User: The target is methylated-DNA--[protein]-cysteine S-methyltransferase from a candidate division Zixibacteria bacterium: MKKIYFTEFDSGKWKIYLAASDKGVVKISYGASSKFDFFAWLEDKFPGYMFEKNDSRTSAYASNIKKYINGKIKKLDIPIDLQANGFTKKVLTKLKKVPYGKTVTYGELAAMAGNPRASRAAGTACSKNPIPLVIPCHRVIAAGGRIGKYGGGERLKRKLLENEGVLGLKD

The starting binder is an antibody Fv: VH: EVQLQQSGPELEKPGASVKISCKASGYTFTDSYMNWVKQSNGKSLEWIGNIDPEDGEISYNQKFKGRATLTVDKSSSTAYMQLKSLTSEDSAVYYCARWRLTIITFHYWGQGTTLTVSS VL: DIQMTQSPASLSASVGETVTITCRASKNIKRRLAWYQQKQGKSPQLLVYNAARRVEGVPSRFSGSGSGTQFSLKINSLQPEDFGSYYCQHISSSSSTFGGGTKLEIK

In silico complex, binder last:
């Protein structure tokens, strides 16, 4: 019987859900995301698995994420088990390499993923990012210095970018 | 063991209001949404709405918006559904229902509360 | 808004027969569909979730299938306790829609 382990925890005003396989983190949800959406995603990606709440398997991940959101650490050295394929996987793999304190536009990210004309598809890939924070989709911004959309809401995106020294982005 | 115990049958007149309770036990009340479902004529099932007991976020079926009010009391692990401006078409059995922690469908149901609206 | 069209509305069958109940969604709902059984005077009971996952304790003669917009509940080798009403349901975080129901009666 195959298992996915999960936990929920608070970081300030954000409720966070996290799931992990034996290989690493598979899903992080927060902000506007609901508990429903978290488990629906797991059922879609891991049909037939048992989902088990397990703090001992997930506590180190949760602790590091809290520190990261609060600006206490700059690097999330957390193993992941990325459920993505095709161009989405290429985009998210390159996005994981964008450094703390740096940003890229959707067009720049598309170019990094091997298709400079695919800005819209890069945006779609970011919206499908199952592991935000570790794969830092908050570091992707719109052209012209615009902050862009974020699954955790604009307030969380600004907080993460401000922790990283990125200020003054337009709506 | 998870249990959802609903309040007893109600008899009301048109124009009145009713408030039905659903007391939860056997799980952490704030872990899942509480849903309300109407069953008319022993057949038709209609979702009324849900409430997340953790933060009070509510979604209503548009048909019931403005007439139904969902609330929770965390200290007693009890959910409430109030329905105002009753008509005879509100005569039905009303259920509370919730999901199991990892099963996102209505796994647990209350026993139902019969509402009769007659002049 | 998602509409759920369930058919048939009623069905007569004998013990030992195999029956199939269908449900069509007006839009792609992936596998977010559940099936319920309701006995006279009782609350609905969940049989199948996520289109094809049986709840623990539900007999294997019940099988759900489908994805997208077309879904089925198949009941093999009907037993006397299987007669009653059946409902499909789509659920999301902010809404839910039930099918119109199927009354399964003994022939």
């Amino acid at each position: 019987m195959k298992k996915i382990y999960f936990t929920e925890f608070d970081s300030g005003k954000w409720k966070i859900y996290l799931a992990a396989s034996d290989k690493g983190v598979v899903k992080i949800s927060y902000g506007a995301s609901s508990k429903f959406d978290f488990f629906a995603w797991l059922e879609d990606k891991f049909p037939g698995y048992m989902f088990e709440k397990n703090d001992s398997r997930t506590s180190a991940y949760a602790s590091n994420i809290k520190k990261y959101i609060n600006g206490k650490i700059k690097k999330l050295d957390i193993p992941i088990d990325l459920q993505a394929n095709g161009f989405t996987k290429k985009v998210l793999t390159k996005l994981k390499k964008v450094p703390y304190g740096k940003t890229v536009t959707y067009g720049e990210l598309a170019a990094m993923a091997g298709n400079p004309r695919a800005s819209r598809a890069a945006g779609t890939a970011c919206s499908k990012n199952p592991i935000p924070l570790v794969i830092p989709c908050h570091r992707v911004i719109a052209a012209g210095g615009r902050i862009g959309k974020y699954g955790g809401g604009e307030r969380l995106k600004r907080k993460l970018l401000e922790n990283e020294g990125v200020l003054g982005l337009k709506d | 063991e998870v249990q959802l115990q609903q309040s007893g049958p109600e008899l009301e007149k048109p124009g009145a209001s009713v408030k039905i309770s659903c007391k939860a036990s056997g799980y952490t009340f704030t872990d899942s949404y509480m849903n309300w479902v109407k069953q008319s004529n022993g057949k038709s099932l209609e979702w009324i709405g849900n409430i997340d007991p953790e933060d009070g976020e509510i979604s209503y079926n548009q048909k019931f918006k403005g007439r139904a009010t969902l609330t929770v009391d965390k200290s007693s692990s009890t959910a409430y559904m109030q329905l105002k401006s009753l008509t005879s078409e509100d005569s039905a059995v009303y259920y509370c229902a919730r999901w199991r922690l990892t099963i996102i469908t209505f796994h647990y149901w209350g026993q139902g509360t019969t509402l009769t609206v007659s002049s | 808004d998602i509409q759920m069209t369930q058919s048939p509305a009623s069905l007569s069958a004998s013990v030992g027969e195999t029956v199939t109940i269908t449900c069509r969604a007006s839009k792609n709902i992936k596998r977010r569909l559940a099936w319920y059984q309701q006995k006279q005077g009782k609350s609905p009971q969940l049989l199948v979730y996520n289109a094809a996952r049986r709840v623990e304790g539900v007999p294997s003669r019940f099988s759900g299938s489908g994805s997208g917009t077309q879904f089925s509940l198949k009941i093999n080798s009907l037993q006397p306790e299987d007669f009653g009403s059946y409902y499909c349901q789509h659920i999301s975080s902010s809404s839910s829609t039930f099918g119109g129901g199927t009354k399964l009666e003994i022939k």

Where is the site?

Model: It spans the target's helical residues Lys35, Phe36, Phe39, Ala40, Glu43 and Asp44, strand residues including Phe6, Glu8, Lys15 and Phe51, and nearby loops. Binder residues carry H: (heavy) or L: (light) and are numbered sequentially along each chain; target residues have no prefix. All structures and outcomes here are computed, not measured.

User: Tell me whether proline in place of L:Ser92, which grazes Phe36, affects binding.

Model: It seems to: predicted binding weakens, so serine stays. No reliable pose emerges, perhaps because proline restricts the backbone of CDR-L3.

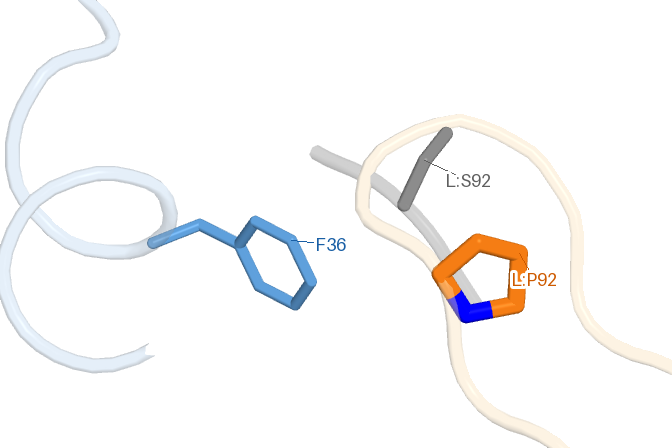
Proline in place of L:Ser92 near Phe36, with the old side chain gray, the new one orange and target residues blue. Dashes in these pictures mark polar contacts in a single prediction; the text goes by what most predictions agree on, which may be fewer bonds.

User: The next round puts isoleucine in place of L:Arg31, histidine in place of L:Arg32 and lysine in place of framework L:Tyr49. L:Arg31 has no stable contact, L:Arg32 meets Phe36 and salt-bridges Asp44, and L:Tyr49 brushes Glu43. Is this a weaker binder?

Model: Yes, it is predicted to be weaker, and all three are dropped. The pose is uncertain. Losing the Asp44 salt bridge may matter, but no substitution is tested alone.

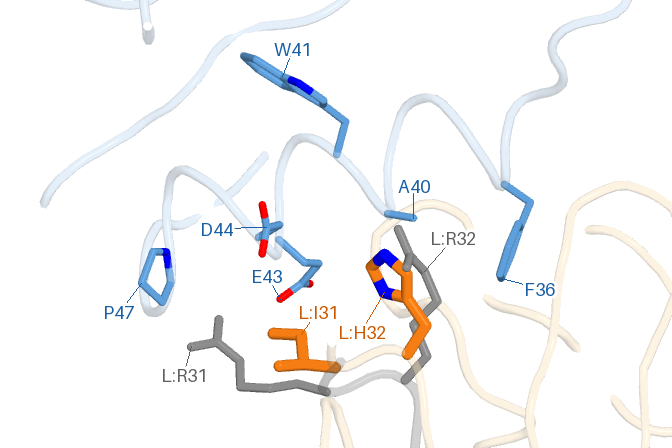
Histidine in place of L:Arg32 and isoleucine in place of L:Arg31, near Phe36, Glu43 and Asp44.

User: In CDR-H3, H:Trp99 lies against Lys35 and Phe36. Briefly: glycine in its place, and binding?

Model: Impairs it, by prediction, so the start remains the running best. The binder has no dependable placement, plausibly because glycine leaves no side chain against Phe36.

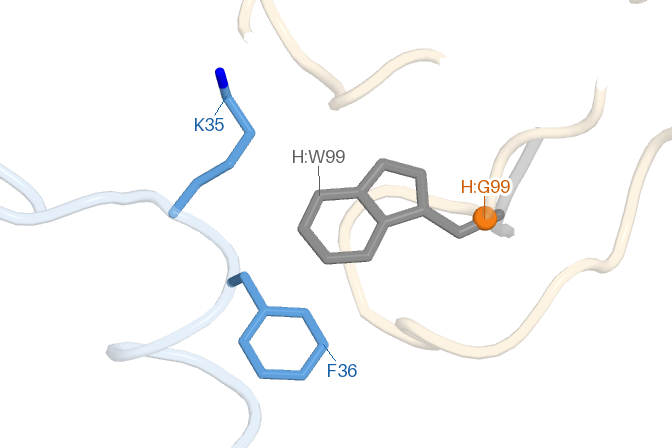
Glycine in place of H:Trp99, near Lys35 and Phe36.

User: Does binding change with isoleucine in place of that same H:Trp99, plus alanine in place of H:His107, which has no lasting contact?

Model: It seems to: predicted binding improves greatly, making this the running best. H:Ile99 keeps the Phe36 contact, H:Tyr33 gains one, and H:Leu101 shifts from Phe6 to Lys35 and Phe36. A smaller hydrophobic residue may let its neighbors close around the ring, though either substitution could be responsible.

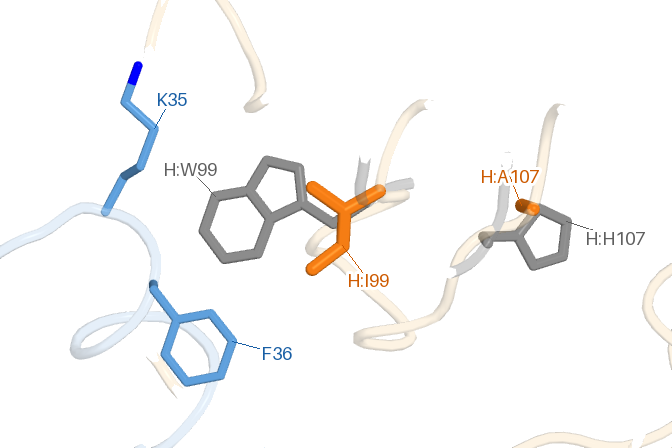
Isoleucine in place of H:Trp99 and alanine in place of H:His107, with Lys35 and Phe36.

User: H:Asp31 in CDR-H1 sits near the likewise negative Glu8. I wonder whether histidine in its place makes a weaker binder.

Model: Yes, weaker in the model, so aspartate stays. Histidine hydrogen-bonds to Glu8 and rests against it, but L:Arg53 loses Gly48. A locally attractive change may disturb the fit elsewhere.

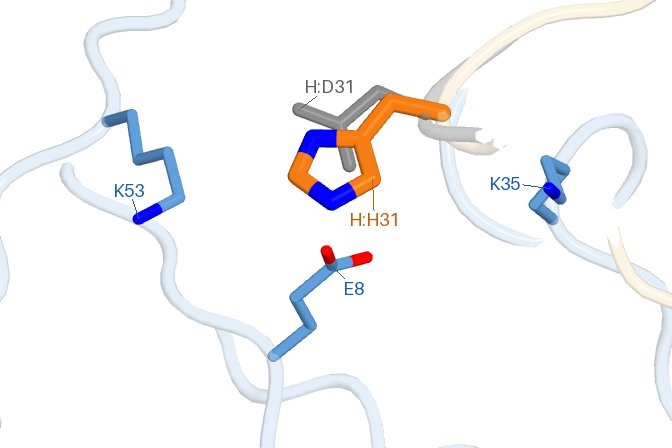
Histidine in place of H:Asp31, near Glu8, Lys35 and Lys53.

User: Briefly: glycine in place of L:Ile91, which touches Phe36 from CDR-L3?

Model: It sharply impairs predicted binding and is discarded. No clear pose remains; removing the side chain probably costs hydrophobic packing or support for the loop.

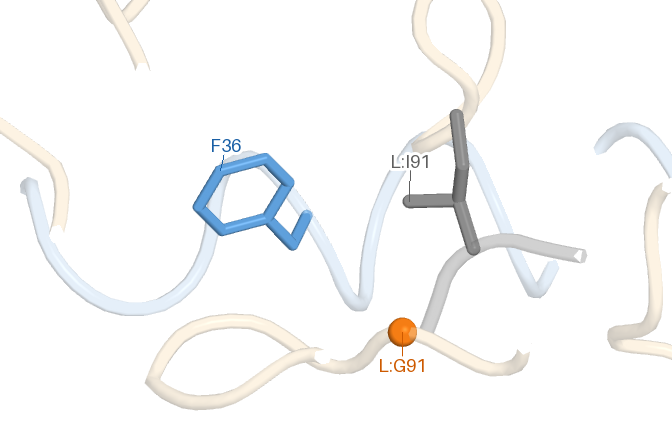
Glycine in place of L:Ile91, near Phe36.

User: Tell me whether glycine in place of L:Ser92, still just skimming Phe36, affects binding.

Model: It seems to: computed binding improves, and glycine joins the running best. Contact stays marginal, so packing doesn't explain the gain. Given proline's result, backbone freedom may help here.

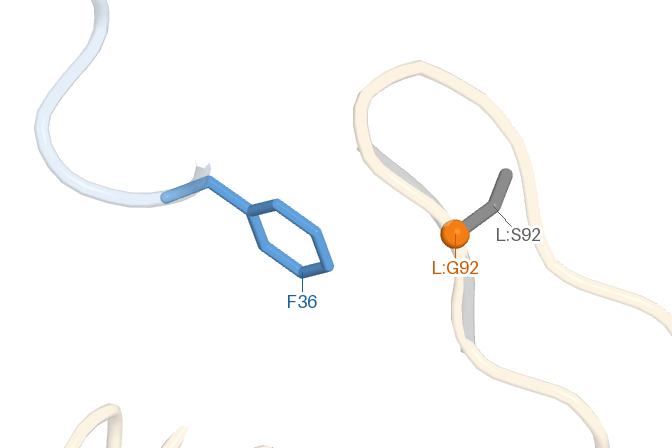
Glycine in place of L:Ser92, near Phe36.

User: Might isoleucine in place of H:Ser32, which lightly touches Lys35 from CDR-H1, make a weaker binder?

Model: Yes, a far weaker one by prediction, so serine stays. The pose is unresolved, but a bulky, branched side chain may not fit here.

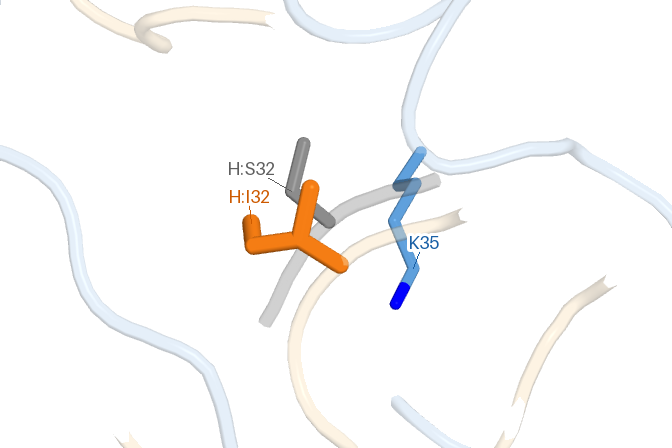
Isoleucine in place of H:Ser32 near Lys35, with the variant laid onto the earlier design's pose.

User: H:Ile99 contacts Phe36, while L:Asn50 in CDR-L2 touches and hydrogen-bonds to Glu43. Briefly: valine in place of the first, aspartate in place of the second, and binding?

Model: Modelled binding is greatly impaired, and neither is kept. H:Ile104 gains Phe39, but valine loses Phe36, and aspartate sets a negative charge beside Glu43. Shorter reach, repulsion or both could be to blame.

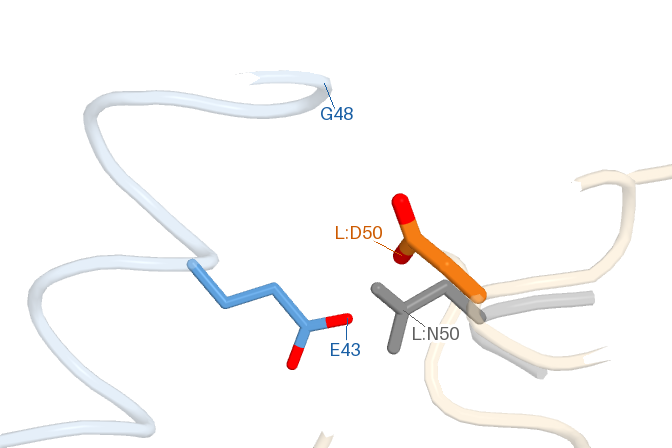
Aspartate in place of L:Asn50, near Glu43 and Gly48.

User: H:Ile104 in CDR-H3 rests on Phe36 and Ala40. Tell me whether leucine in its place affects binding.

Model: It seems to: predicted binding improves, giving a new running best. Leucine keeps those contacts and adds Phe39 and Glu43. Branching farther from the backbone apparently suits this helical surface.

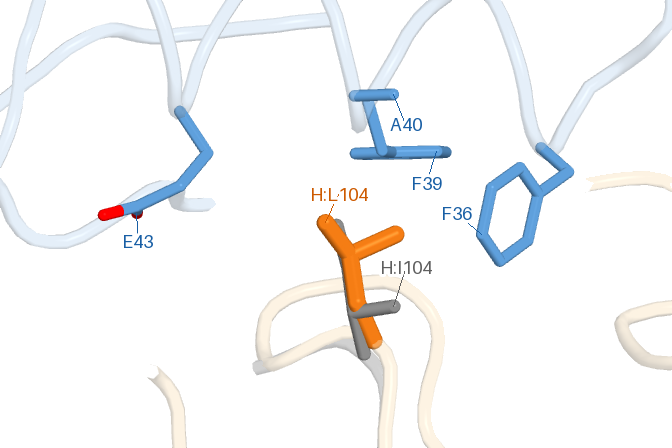
Leucine in place of H:Ile104, near Phe36, Phe39, Ala40 and Glu43.

User: This round puts asparagine in place of H:Asp55, threonine in place of L:Asn50 and glycine in place of L:Ser93. H:Asp55 has no stable contact, L:Asn50 hydrogen-bonds to Glu43, and L:Ser93 meets Phe36. Is the binder weaker?

Model: Not weaker; predicted to be stronger, in fact, and all three carry forward. H:Asn55 makes no steady contact, L:Thr50 touches Glu43 without the hydrogen bond, L:Gly93 only grazes Phe36, and L:Ile91 loses that ring. These contacts don't explain the gain or single out a substitution.

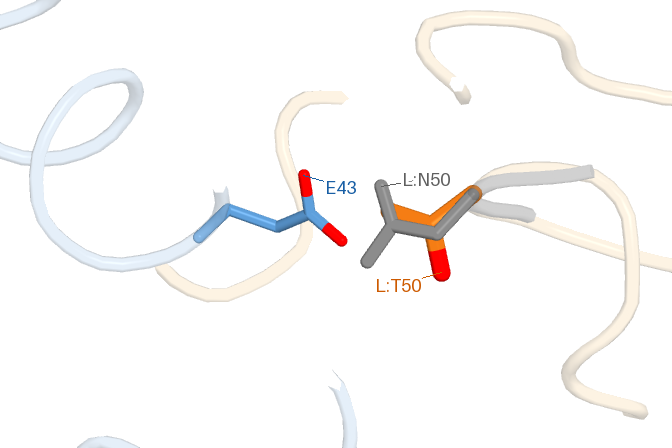
Threonine in place of L:Asn50, near Glu43.

User: Briefly: aspartate in place of H:Glu54, which salt-bridges Lys15 and Lys35 from CDR-H2?

Model: Essentially no predicted effect, so the running best stands. The shorter acid keeps only Lys15, suggesting that this position's bridge to Lys35 is dispensable.

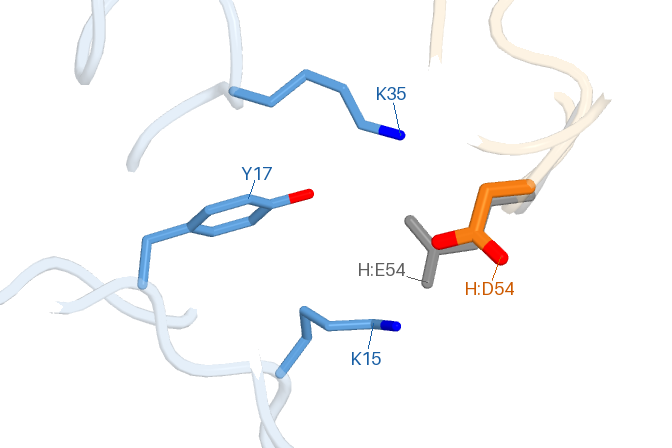
Aspartate in place of H:Glu54, near Lys15, Tyr17 and Lys35.

User: H:Thr102 lies against Phe6 and Phe51, while L:Arg31 salt-bridges Glu43 and hydrogen-bonds to its backbone. Do methionine in place of the threonine and histidine in place of the arginine together affect binding?

Model: They seem to: computed binding weakens, and both are dropped. Methionine touches the same rings, whereas histidine loses Glu43. That loss is the likelier cause, though it isn't isolated.

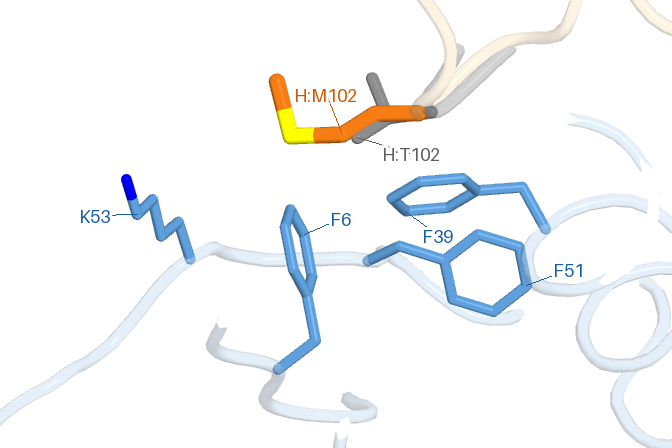
Methionine in place of H:Thr102, near Phe6, Phe39 and Phe51.

User: H:Leu101 in CDR-H3 nestles against Lys35, Phe36 and Phe39. I wonder whether aspartate in its place makes a weaker binder.

Model: Yes, much weaker in the prediction, so leucine stays. Aspartate keeps Lys35 and Phe39 but loses Phe36. H:Thr30 loses its backbone hydrogen bond to Lys35, and H:Tyr33 loses both its Lys35 contact and its hydrogen bond to the Phe36 backbone. Burying a charge beside aromatic rings is probably costly, even with a lysine nearby.

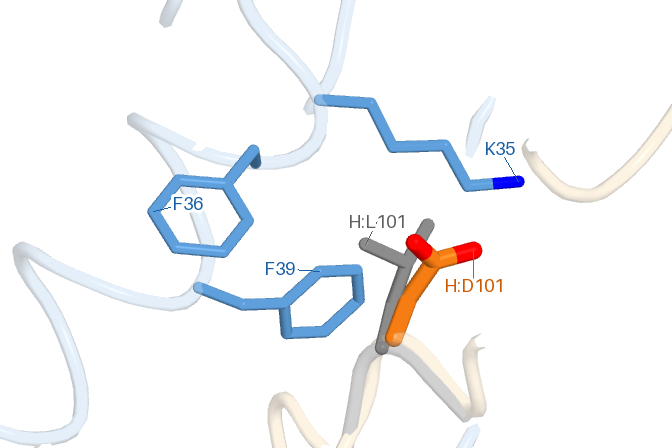
Aspartate in place of H:Leu101, near Lys35, Phe36 and Phe39.

User: Briefly: lysine in place of H:Glu57, a CDR-H2 residue with no persistent contact?

Model: No appreciable effect is predicted, and glutamate stays. Lysine doesn't engage the target either, which may be why the charge reversal is tolerated.

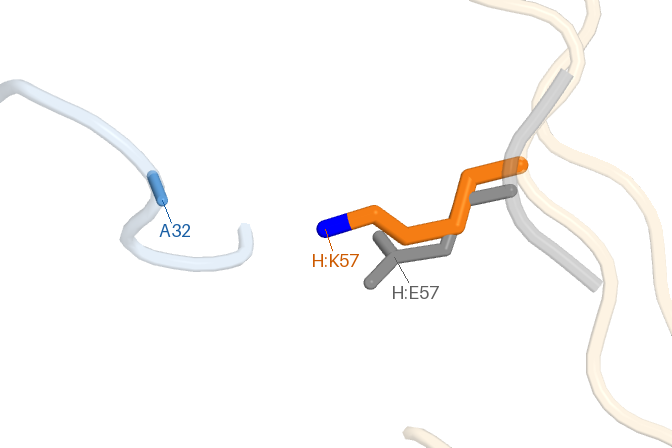
Lysine in place of H:Glu57, with the target's Ala32.

User: Which design is best overall?

Model: The one carrying H:Asn55, H:Ile99, H:Leu104, H:Ala107, L:Thr50, L:Gly92 and L:Gly93. Its interface is confidently modelled, and it is predicted to bind far better than the start.

Its sequence is: VH: EVQLQQSGPELEKPGASVKISCKASGYTFTDSYMNWVKQSNGKSLEWIGNIDPENGEISYNQKFKGRATLTVDKSSSTAYMQLKSLTSEDSAVYYCARIRLTILTFAYWGQGTTLTVSS VL: DIQMTQSPASLSASVGETVTITCRASKNIKRRLAWYQQKQGKSPQLLVYTAARRVEGVPSRFSGSGSGTQFSLKINSLQPEDFGSYYCQHIGGSSSTFGGGTKLEIK

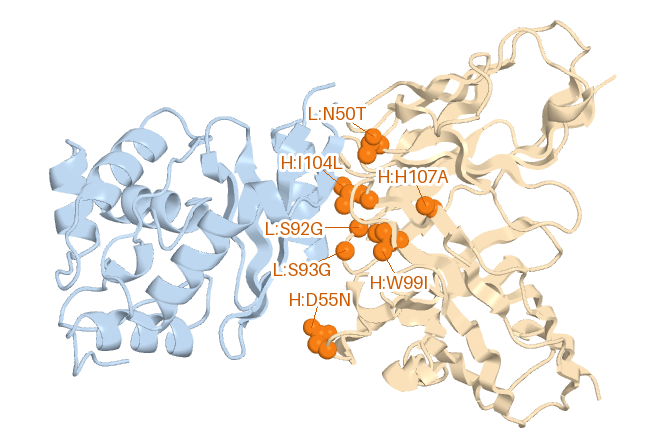
The whole final complex, with the target pale blue, the binder pale orange and side chains that differ from the start as orange spheres.

User: What does this target want from a binder?

Model: The predictions favor a fitted aliphatic cluster around Phe36 and Phe39: H:Ile99, H:Leu101 and H:Leu104. Aromatic H:Tyr33 flanks it, and H:Thr102 covers Phe6 and Phe51.

Around that core, the favored design pairs opposite charges. H:Asp52 and H:Glu54 meet Lys35, and H:Glu54 also reaches Lys15, where aspartate serves about equally. L:Lys30, L:Arg31 and L:Arg32 face Glu43 and Asp44, with neutral L:Thr50 beside Glu43 and L:Arg53 against Gly48 and Tyr49.

The predictions also favor flexible L:Gly92, small H:Ser32 and keeping H:Asp31 despite its nearness to Glu8. They argue against glycine in place of H:Ile99 or L:Ile91, proline in place of L:Gly92 and aspartate in place of H:Leu101. Less certainly, since those substitutions come in groups, they discourage shortening H:Ile99 to valine, placing an acid beside Glu43 or removing the CDR-L1 arginines.